Substitutions in a nanobody against an archaeal phosphoesterase domain

The target was a calcineurin-like phosphoesterase domain-containing protein from Candidatus Woesearchaeota, possibly represented here by a single domain. The binder was a 118-residue nanobody, and both chains are numbered sequentially, without an antibody numbering scheme.

Target sequence: MKLVAFVDLHADGRRLKQLRMLVQREKPSLLLCAGDISVFEQGLGEMLFAINQMGKAVIVHGNHESEERMADLAGFFEDISFVHNGFIVHENVAIVGHGGGGFDTRDRSFERTGKKLHRALAKHKGKSIFIMHAPPYGTALDAIMDGHRGSKSYREFIEKAQPDLAICGHFHEHAGKEDRIGKTRVINPGPRGMVIEL

Starting nanobody: EVQLVESGGGLVQPGGSLRLSCTASGMFSIILKMGWYRQAPGNQRELAATITFGGRTNYADSVKGRFTISRDKNTVYLQMNSLKPEDTAVYYCHLAALIPGLGLEHYWGQGTQVTVSS

Backbone model:
Amino acid sequence: MKLVAFVDLHADGRRLKQLRMLVQREKPSLLLCAGDISVFEQGLGEMLFAINQMGKAVIVHGNHESEERMADLAGFFEDISFVHNGFIVHENVAIVGHGGGGFDTRDRSFERTGKKLHRALAKHKGKSIFIMHAPPYGTALDAIMDGHRGSKSYREFIEKAQPDLAICGHFHEHAGKEDRIGKTRVINPGPRGMVIEL
Amino acid sequence: EVQLVESGGGLVQPGGSLRLSCTASGMFSIILKMGWYRQAPGNQRELAATITFGGRTNYADSVKGRFTISRDKNTVYLQMNSLKPEDTAVYYCHLAALIPGLGLEHYWGQGTQVTVSS
Repeated sequence: MKLVAFVDLHADGRRLKQLRMLVQREKPSLLLCAGDISVFEQGLGEMLFAINQMGKAVIVHGNHESEERMADLAGFFEDISFVHNGFIVHENVAIVGHGGGGFDTRDRSFERTGKKLHRALAKHKGKSIFIMHAPPYGTALDAIMDGHRGSKSYREFIEKAQPDLAICGHFHEHAGKEDRIGKTRVINPGPRGMVIEL
Repeated sequence: EVQLVESGGGLVQPGGSLRLSCTASGMFSIILKMGWYRQAPGNQRELAATITFGGRTNYADSVKGRFTISRDKNTVYLQMNSLKPEDTAVYYCHLAALIPGLGLEHYWGQGTQVTVSS
């Protein structure tokens, strides 16, 4: 399965044009977005419309979108799946999403709901993906100054559930980078996007 | 400002047909969905039919097979065939659109009366 992952478009028309060209060339079967497609919800509807025209997409919100606004607007688009605190299966690939964050190292609400998401992934007999916005703690993707600013809650979930792929954004200086947590490939695809064979 | 202008209502005998139209005007970037809702005396407003920007339609069970919704740019149509007295209501046009500077907004027409009676 060929995928295109992206994040942090921030309603930028040049980024959207470049992404559309990548999608037209690579013809992926699914798009994955780790959020921040708008500027504090400005342009969100238009960006979702544009993404919907590119193909099927699974999206979480970032810190520029509220959960409620993203859910409301995404509901108008049949080829967009907003997956926050949720689980879907697409062509035998299980996709778990948890959006928002980027400011705290722990999310107690996620730590509670993540147990259910882990159990759902454990029952799945195929490949799995975790889409988040904030990076997991302790990788090349959350290195800021002389430390790490990522989510310990997301890190612990990845260590337990071991998805095949984890996607994040938020720290723009790490766009295009990847790392690993155990067997899990962890990427920041950035606004230009990454082509992934899964 | 966004305005919805409805037309096509009136009085018709049972078994007859009417075609409603509604044209949206104003400054909007994208029409996400248009539709028709109806309200009979003493009842709540209920969905009759909707159509999304991509052409996906949705119908109330009570009108399936008799009503057809369609859209041409900023105008939505409701072809109403095999009309019954139970279809008597005020029909309201609805628009969900993205408005520059405001985002998602919802608009309603003033309503057009449809009366099905002998």

The site comprised target residues G45, E46, F49, R69, D72, L73, G75 and F76 in helices, and F77 and E78 in a loop, giving a hydrophobic patch with charged neighbors. Every structure and binding outcome here was computed, and none was measured.

In the starting nanobody's CDR1, S29 hydrogen-bonded to target E46, I30 lay against E46 and F49, L32 against F76 and F77, and K33 against F76. In CDR2, F53 met target F49 and F77, while R56 formed a salt bridge with E78. In CDR3, A96 touched target F76, L98 covered G45 and E46, and L104 rested on L73 and F76. Each mutant was built on and compared with the reference, the best design up to that point, initially the starting nanobody. All substitutions were in the nanobody.

1. S29->H with G103->D was disfavored by the calculation. S29 had hydrogen-bonded to target E46, and G103 in CDR3 had only grazed target R69. An aspartate might have paired with that arginine, but the mutant could not be placed with confidence. Either the bulkier histidine or the loss of a flexible glycine could have been responsible.

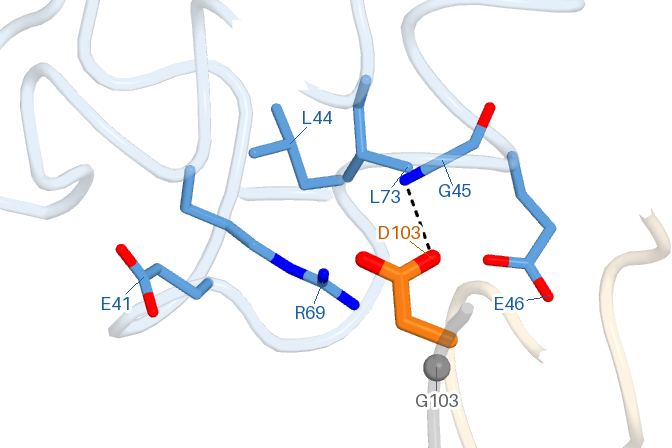
G103->D near target E46, R69 and L73, with the old side chain gray, the new one orange and target residues blue. Throughout, dashed lines are the polar contacts of just the one model drawn; the text goes by what most predictions agree on, which may be fewer bonds.

2. With F53->W and L98->M, predicted binding was much weaker. F53 had lain against target F49 and F77, and L98 against G45 and E46. Both replacements were hydrophobic, yet no reliable binding geometry emerged. The larger indole may have crowded the target's rings, or methionine may have fitted less neatly than leucine.

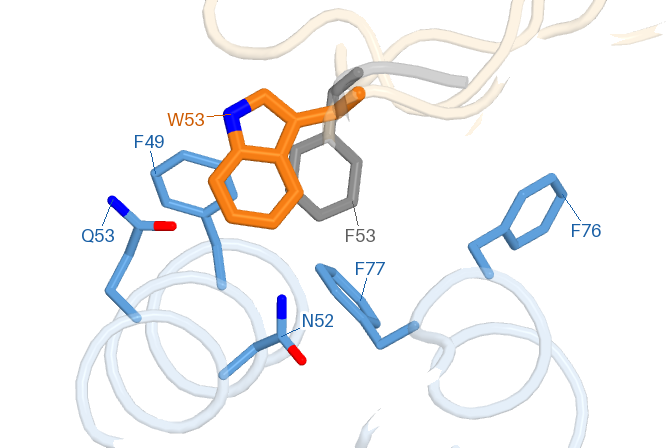
F53->W with target F49, F76 and F77.

3. I30->Y alone was predicted to be severely damaging. The isoleucine had sat against target E46 and F49, and with tyrosine the model found no convincing placement. An aromatic ring might seem a natural partner for F49, but I infer that this spot suited the compact, branched shape of isoleucine.

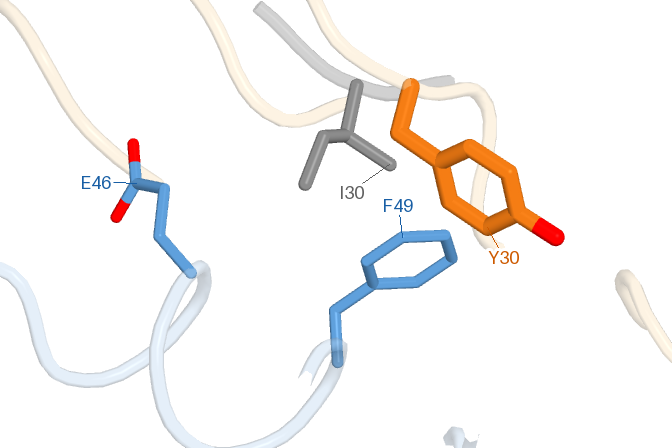
I30->Y beside target E46 and F49.

4. K33->Q with F53->V was favored by the calculation, and this mutant became the reference. Q33 lay against target F76 as the lysine had, and V53 kept both of the phenylalanine's partners, F49 and F77. The unchanged partners left the gain unexplained. Removing a charge beside a hydrophobic patch may have helped, as may a smaller side chain against the target's rings, but neither substitution was tested alone.

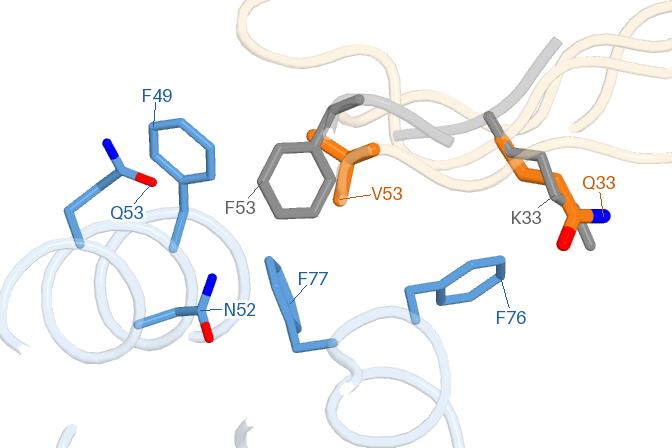
F53->V and K33->Q with target F49, F76 and F77.

5. Combining I30->Y with Q33->L was expected to hurt badly. In the reference, I30 contacted target E46 and F49, and Q33 contacted F76; the mutant had no trustworthy orientation. Since tyrosine at 30 had already been very costly on its own, this said little about leucine at 33.

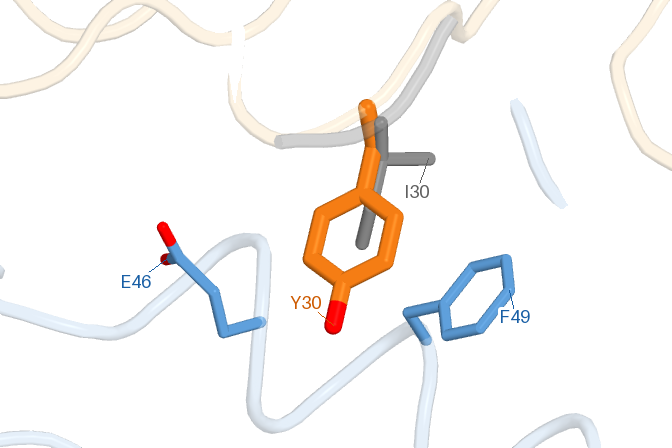
I30->Y shown against target E46 and F49.

6. S29->R with L98->F gave far weaker predicted binding. Arginine could in principle have replaced the serine's hydrogen bond to target E46 with a salt bridge, but the modeled complex was too uncertain to show one. L98 had also touched E46, along with G45, so two larger side chains may have crowded the same stretch of helix.

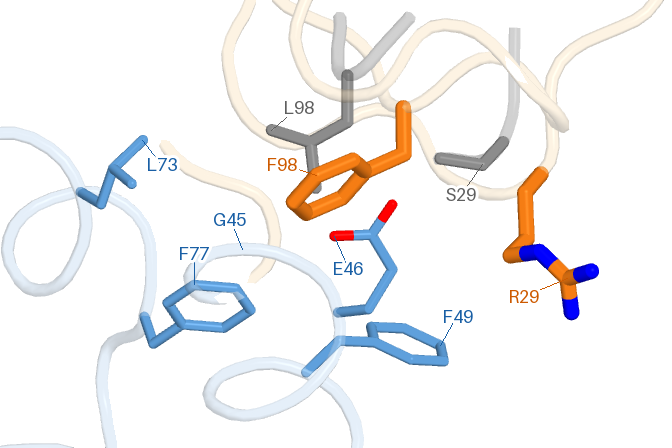
L98->F and S29->R with target G45, E46 and F49.

7. The calculation strongly disfavored L32->Y with L104->S. These leucines had both contacted target F76, with L32 also reaching F77 and L104 reaching L73. No dependable arrangement was found without them. Tyrosine added bulk and a hydroxyl while serine removed hydrophobic surface, and either could have spoiled the packing around F76.

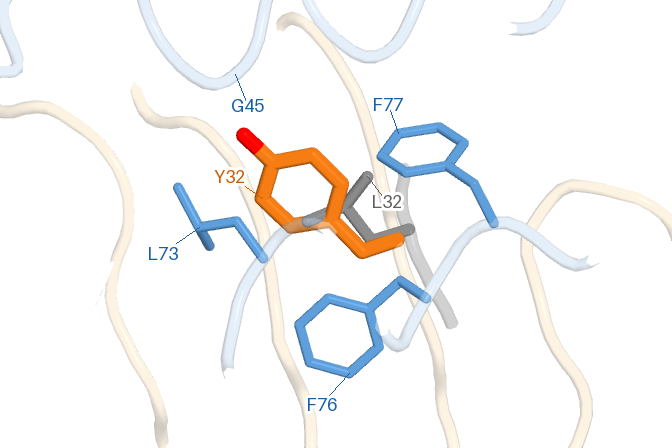
L32->Y with target L73, F76 and F77.

8. V53->I with L98->G was predicted to do serious damage. V53 had met target F49 and F77, L98 had covered G45 and E46, and the mutant's position was left unresolved. I would suspect the glycine, which removed a whole side chain and could loosen CDR3, more than the single carbon added at 53, though the pairing could not settle that.

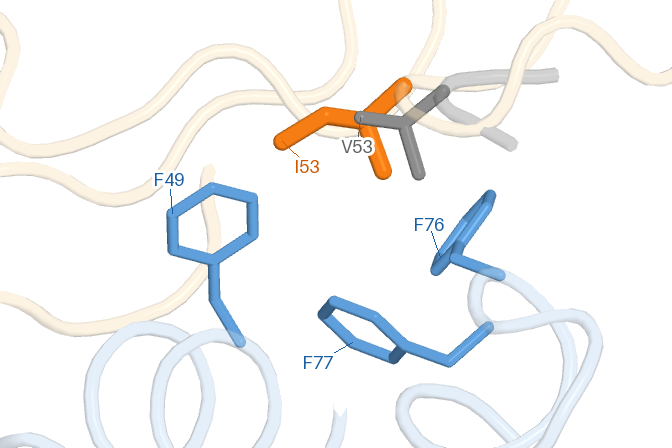
V53->I with target F49, F76 and F77.

9. Predicted binding fell sharply with S29->Y and L32->V. The serine had bonded to target E46 and the leucine had spanned F76 and F77, but no credible complex was obtained for the mutant. Tyrosine would have carried its hydroxyl much farther out than serine, and the shorter valine may have failed to reach the two rings.

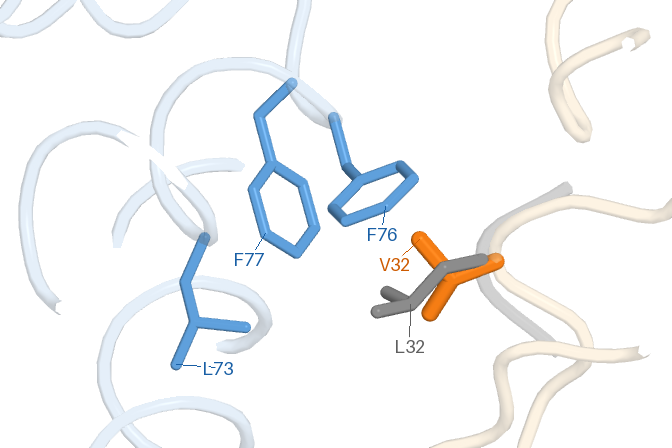
L32->V with target L73, F76 and F77.

10. I30->T with L98->D was heavily disfavored by the calculation. Both original side chains had lain against target E46, with I30 also touching F49 and L98 touching G45. The mutant could not be positioned reliably. Threonine kept the branching but lost hydrophobic surface, and aspartate would have brought a negative charge close to E46, so both were plausible liabilities.

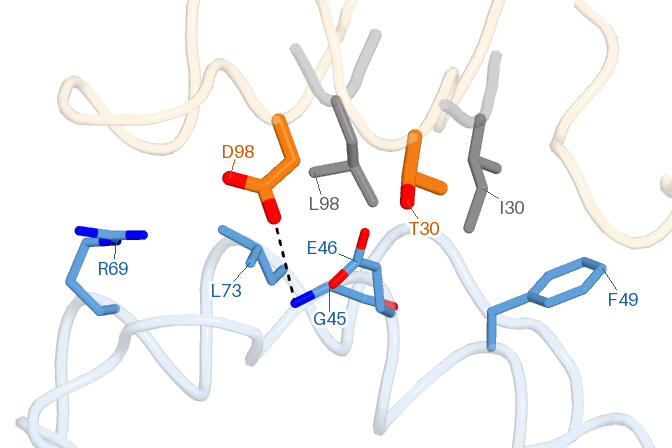
L98->D and I30->T with target G45, E46 and F49.

11. R56->K was predicted to be tolerated, with no clear change, and the reference stayed as it was. In that design, the CDR2 arginine hydrogen-bonded to the backbone of target G75. The lysine instead lay against E78 and formed a salt bridge with it, apparently trading one polar contact for another of similar value.

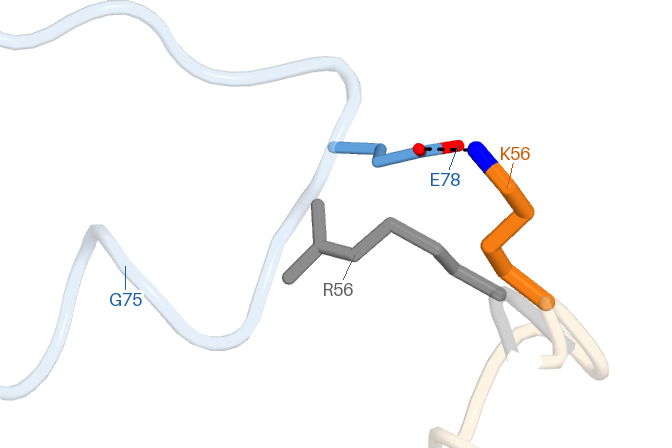
R56->K with target G75 and E78.

12. S29->P by itself was expected to hurt greatly. The hydrogen bond to target E46 disappeared, and proline made no consistent contact in its place. The losses spread: nanobody I30 and L98 came away from E46, and V53 from F49. Proline lacks a hydroxyl and restricts the backbone, so the serine may have mattered for the shape of CDR1 as well as for its own bond.

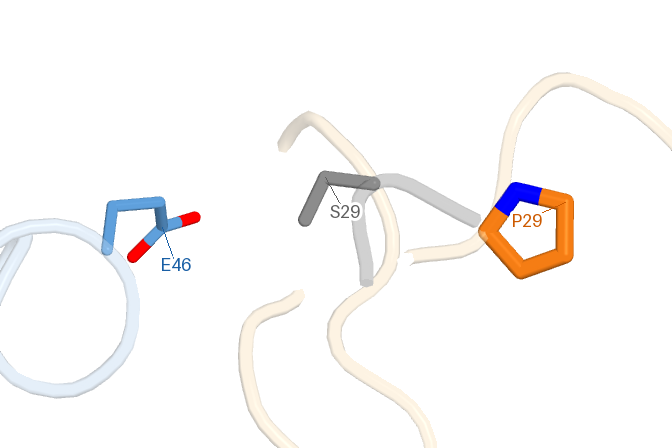
S29->P beside target E46.

13. With I30->W and L32->W, predicted binding was far weaker. The original pair had covered target E46, F49, F76 and F77 between them, whereas the mutant had no well-defined position. Two indoles so close together in CDR1 were probably hard to accommodate, however hydrophobic the surface facing them.

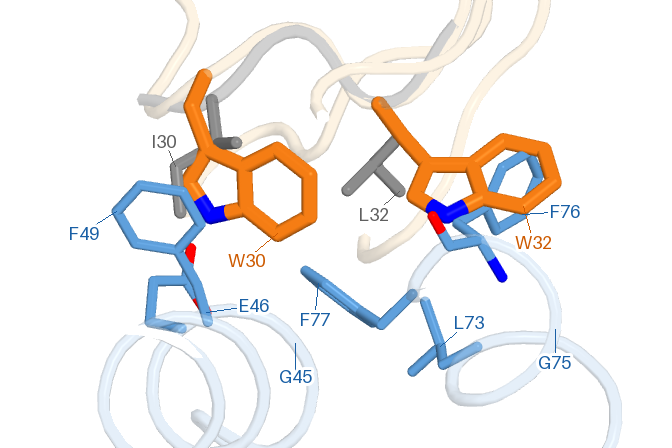
I30->W and L32->W, with the mutant laid onto the earlier design's pose, near target E46, F49, F76 and F77.

14. R56->T left predicted binding about the same, and the reference was kept. The arginine's hydrogen bond to the backbone of target G75 gave way to one between threonine and target E78. With arginine, lysine and threonine all performing similarly, this position seemed to need neither length nor positive charge. Each had found a polar partner.

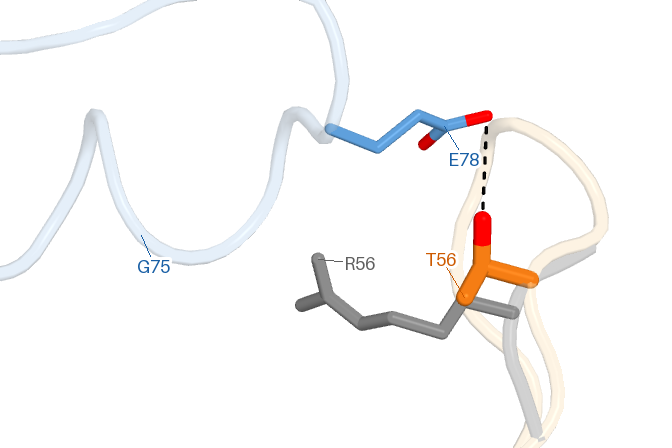
R56->T with target G75 and E78.

15. L32->A with L104->Y was predicted to be highly damaging. L32 had contacted target F76 and F77, and L104 had contacted L73 and F76; no confident model of the new complex resulted. This reversed the size changes of mutant 7 with no better result, suggesting that extra bulk on one side of F76 did not make up for a loss on the other.

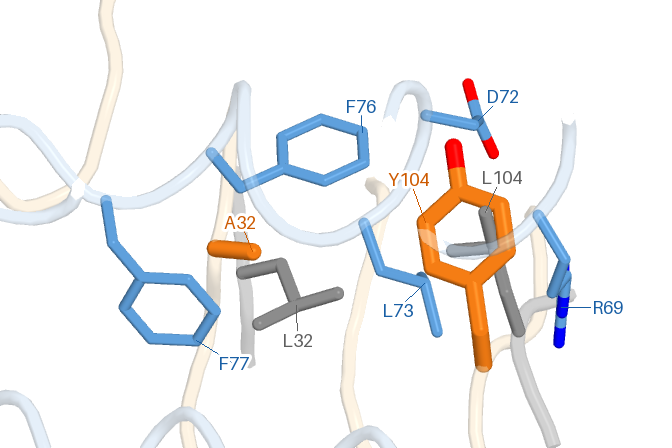
L104->Y and L32->A with target L73, F76 and F77.

16. I30->L with L98->F was strongly disfavored by the calculation. I30 had rested on target E46 and F49, and L98 on G45 and E46, and the mutant's placement was again uncertain. Phenylalanine at 98, also present in mutant 6, may have been too large against the helix. Even the modest change to leucine at 30 could not be cleared, since it was not tested alone.

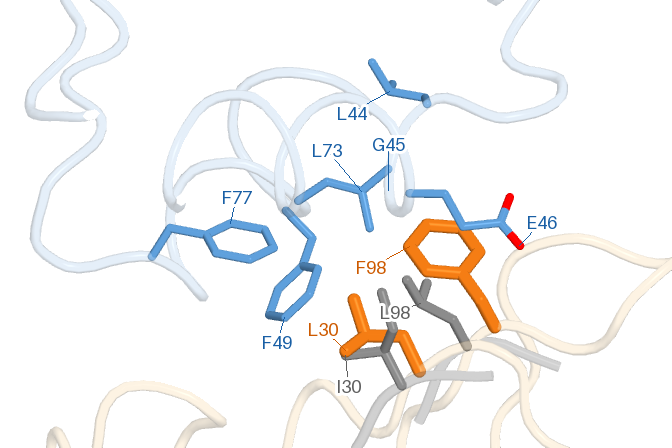
L98->F and I30->L with target G45, E46 and F49.

17. H106->R was predicted to be advantageous, and this mutant became the reference. The CDR3 histidine had made no persistent contact with the target, whereas arginine formed a salt bridge with target D72. Its greater reach and dependable positive charge probably explained the gain, adding a contact while the existing hydrophobic packing stayed in place.

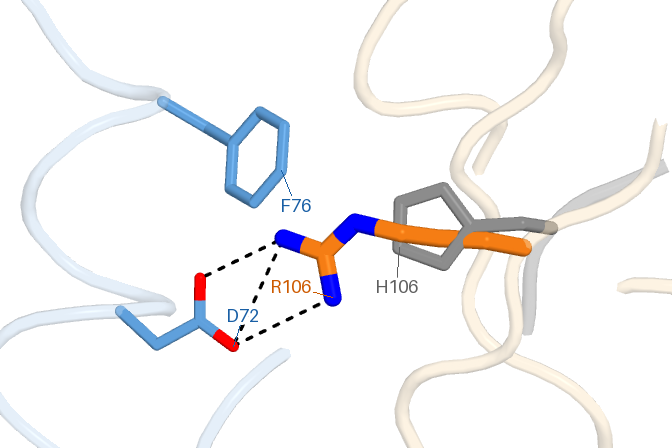
H106->R with target D72 and F76.

The best design overall was mutant 17, carrying K33->Q, F53->V and H106->R. Its predicted binding was much stronger than that of the starting nanobody, and its modeled interface was of moderate confidence.

Final nanobody: EVQLVESGGGLVQPGGSLRLSCTASGMFSIILQMGWYRQAPGNQRELAATITVGGRTNYADSVKGRFTISRDKNTVYLQMNSLKPEDTAVYYCHLAALIPGLGLERYWGQGTQVTVSS

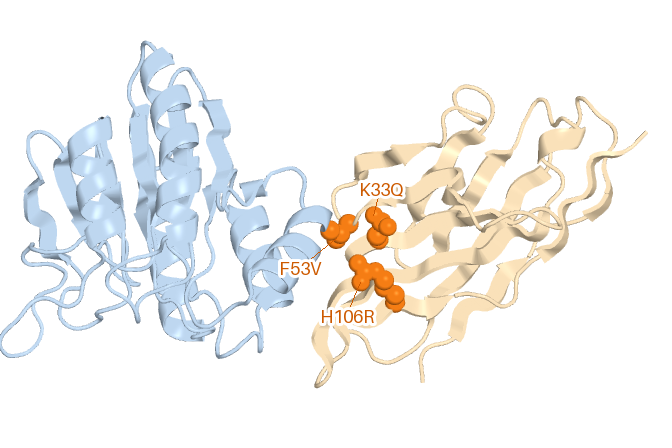
The whole final complex, with the target pale blue, the nanobody pale orange and side chains that differ from the start as orange spheres.

Against this target, the predictions favored compact aliphatic side chains on the hydrophobic patch: nanobody I30 and V53 against target F49, L32 and V53 against F77, L32, A96 and L104 around F76, and L98 over G45 and E46. Neutral Q33 beside target F76 was favored together with V53, although their shares of the gain remained unknown. Around the patch, the predictions favored a small hydrogen-bond donor at nanobody position 29 for target E46 and a long, positive side chain at 106 for target D72. Position 56 was permissive, accepting arginine, lysine or threonine in contact with target G75 or E78.

The clearest things to avoid, on these calculations, were proline at nanobody position 29 and tyrosine at 30, each very damaging alone. Every mutant that introduced an aromatic ring at the interface was disfavored, as was every one that replaced nanobody L32, L98 or L104, though those leucines were only changed alongside another residue. The calculations favored preserving that close aliphatic fit and adding a complementary charge from a position that had been making no contact.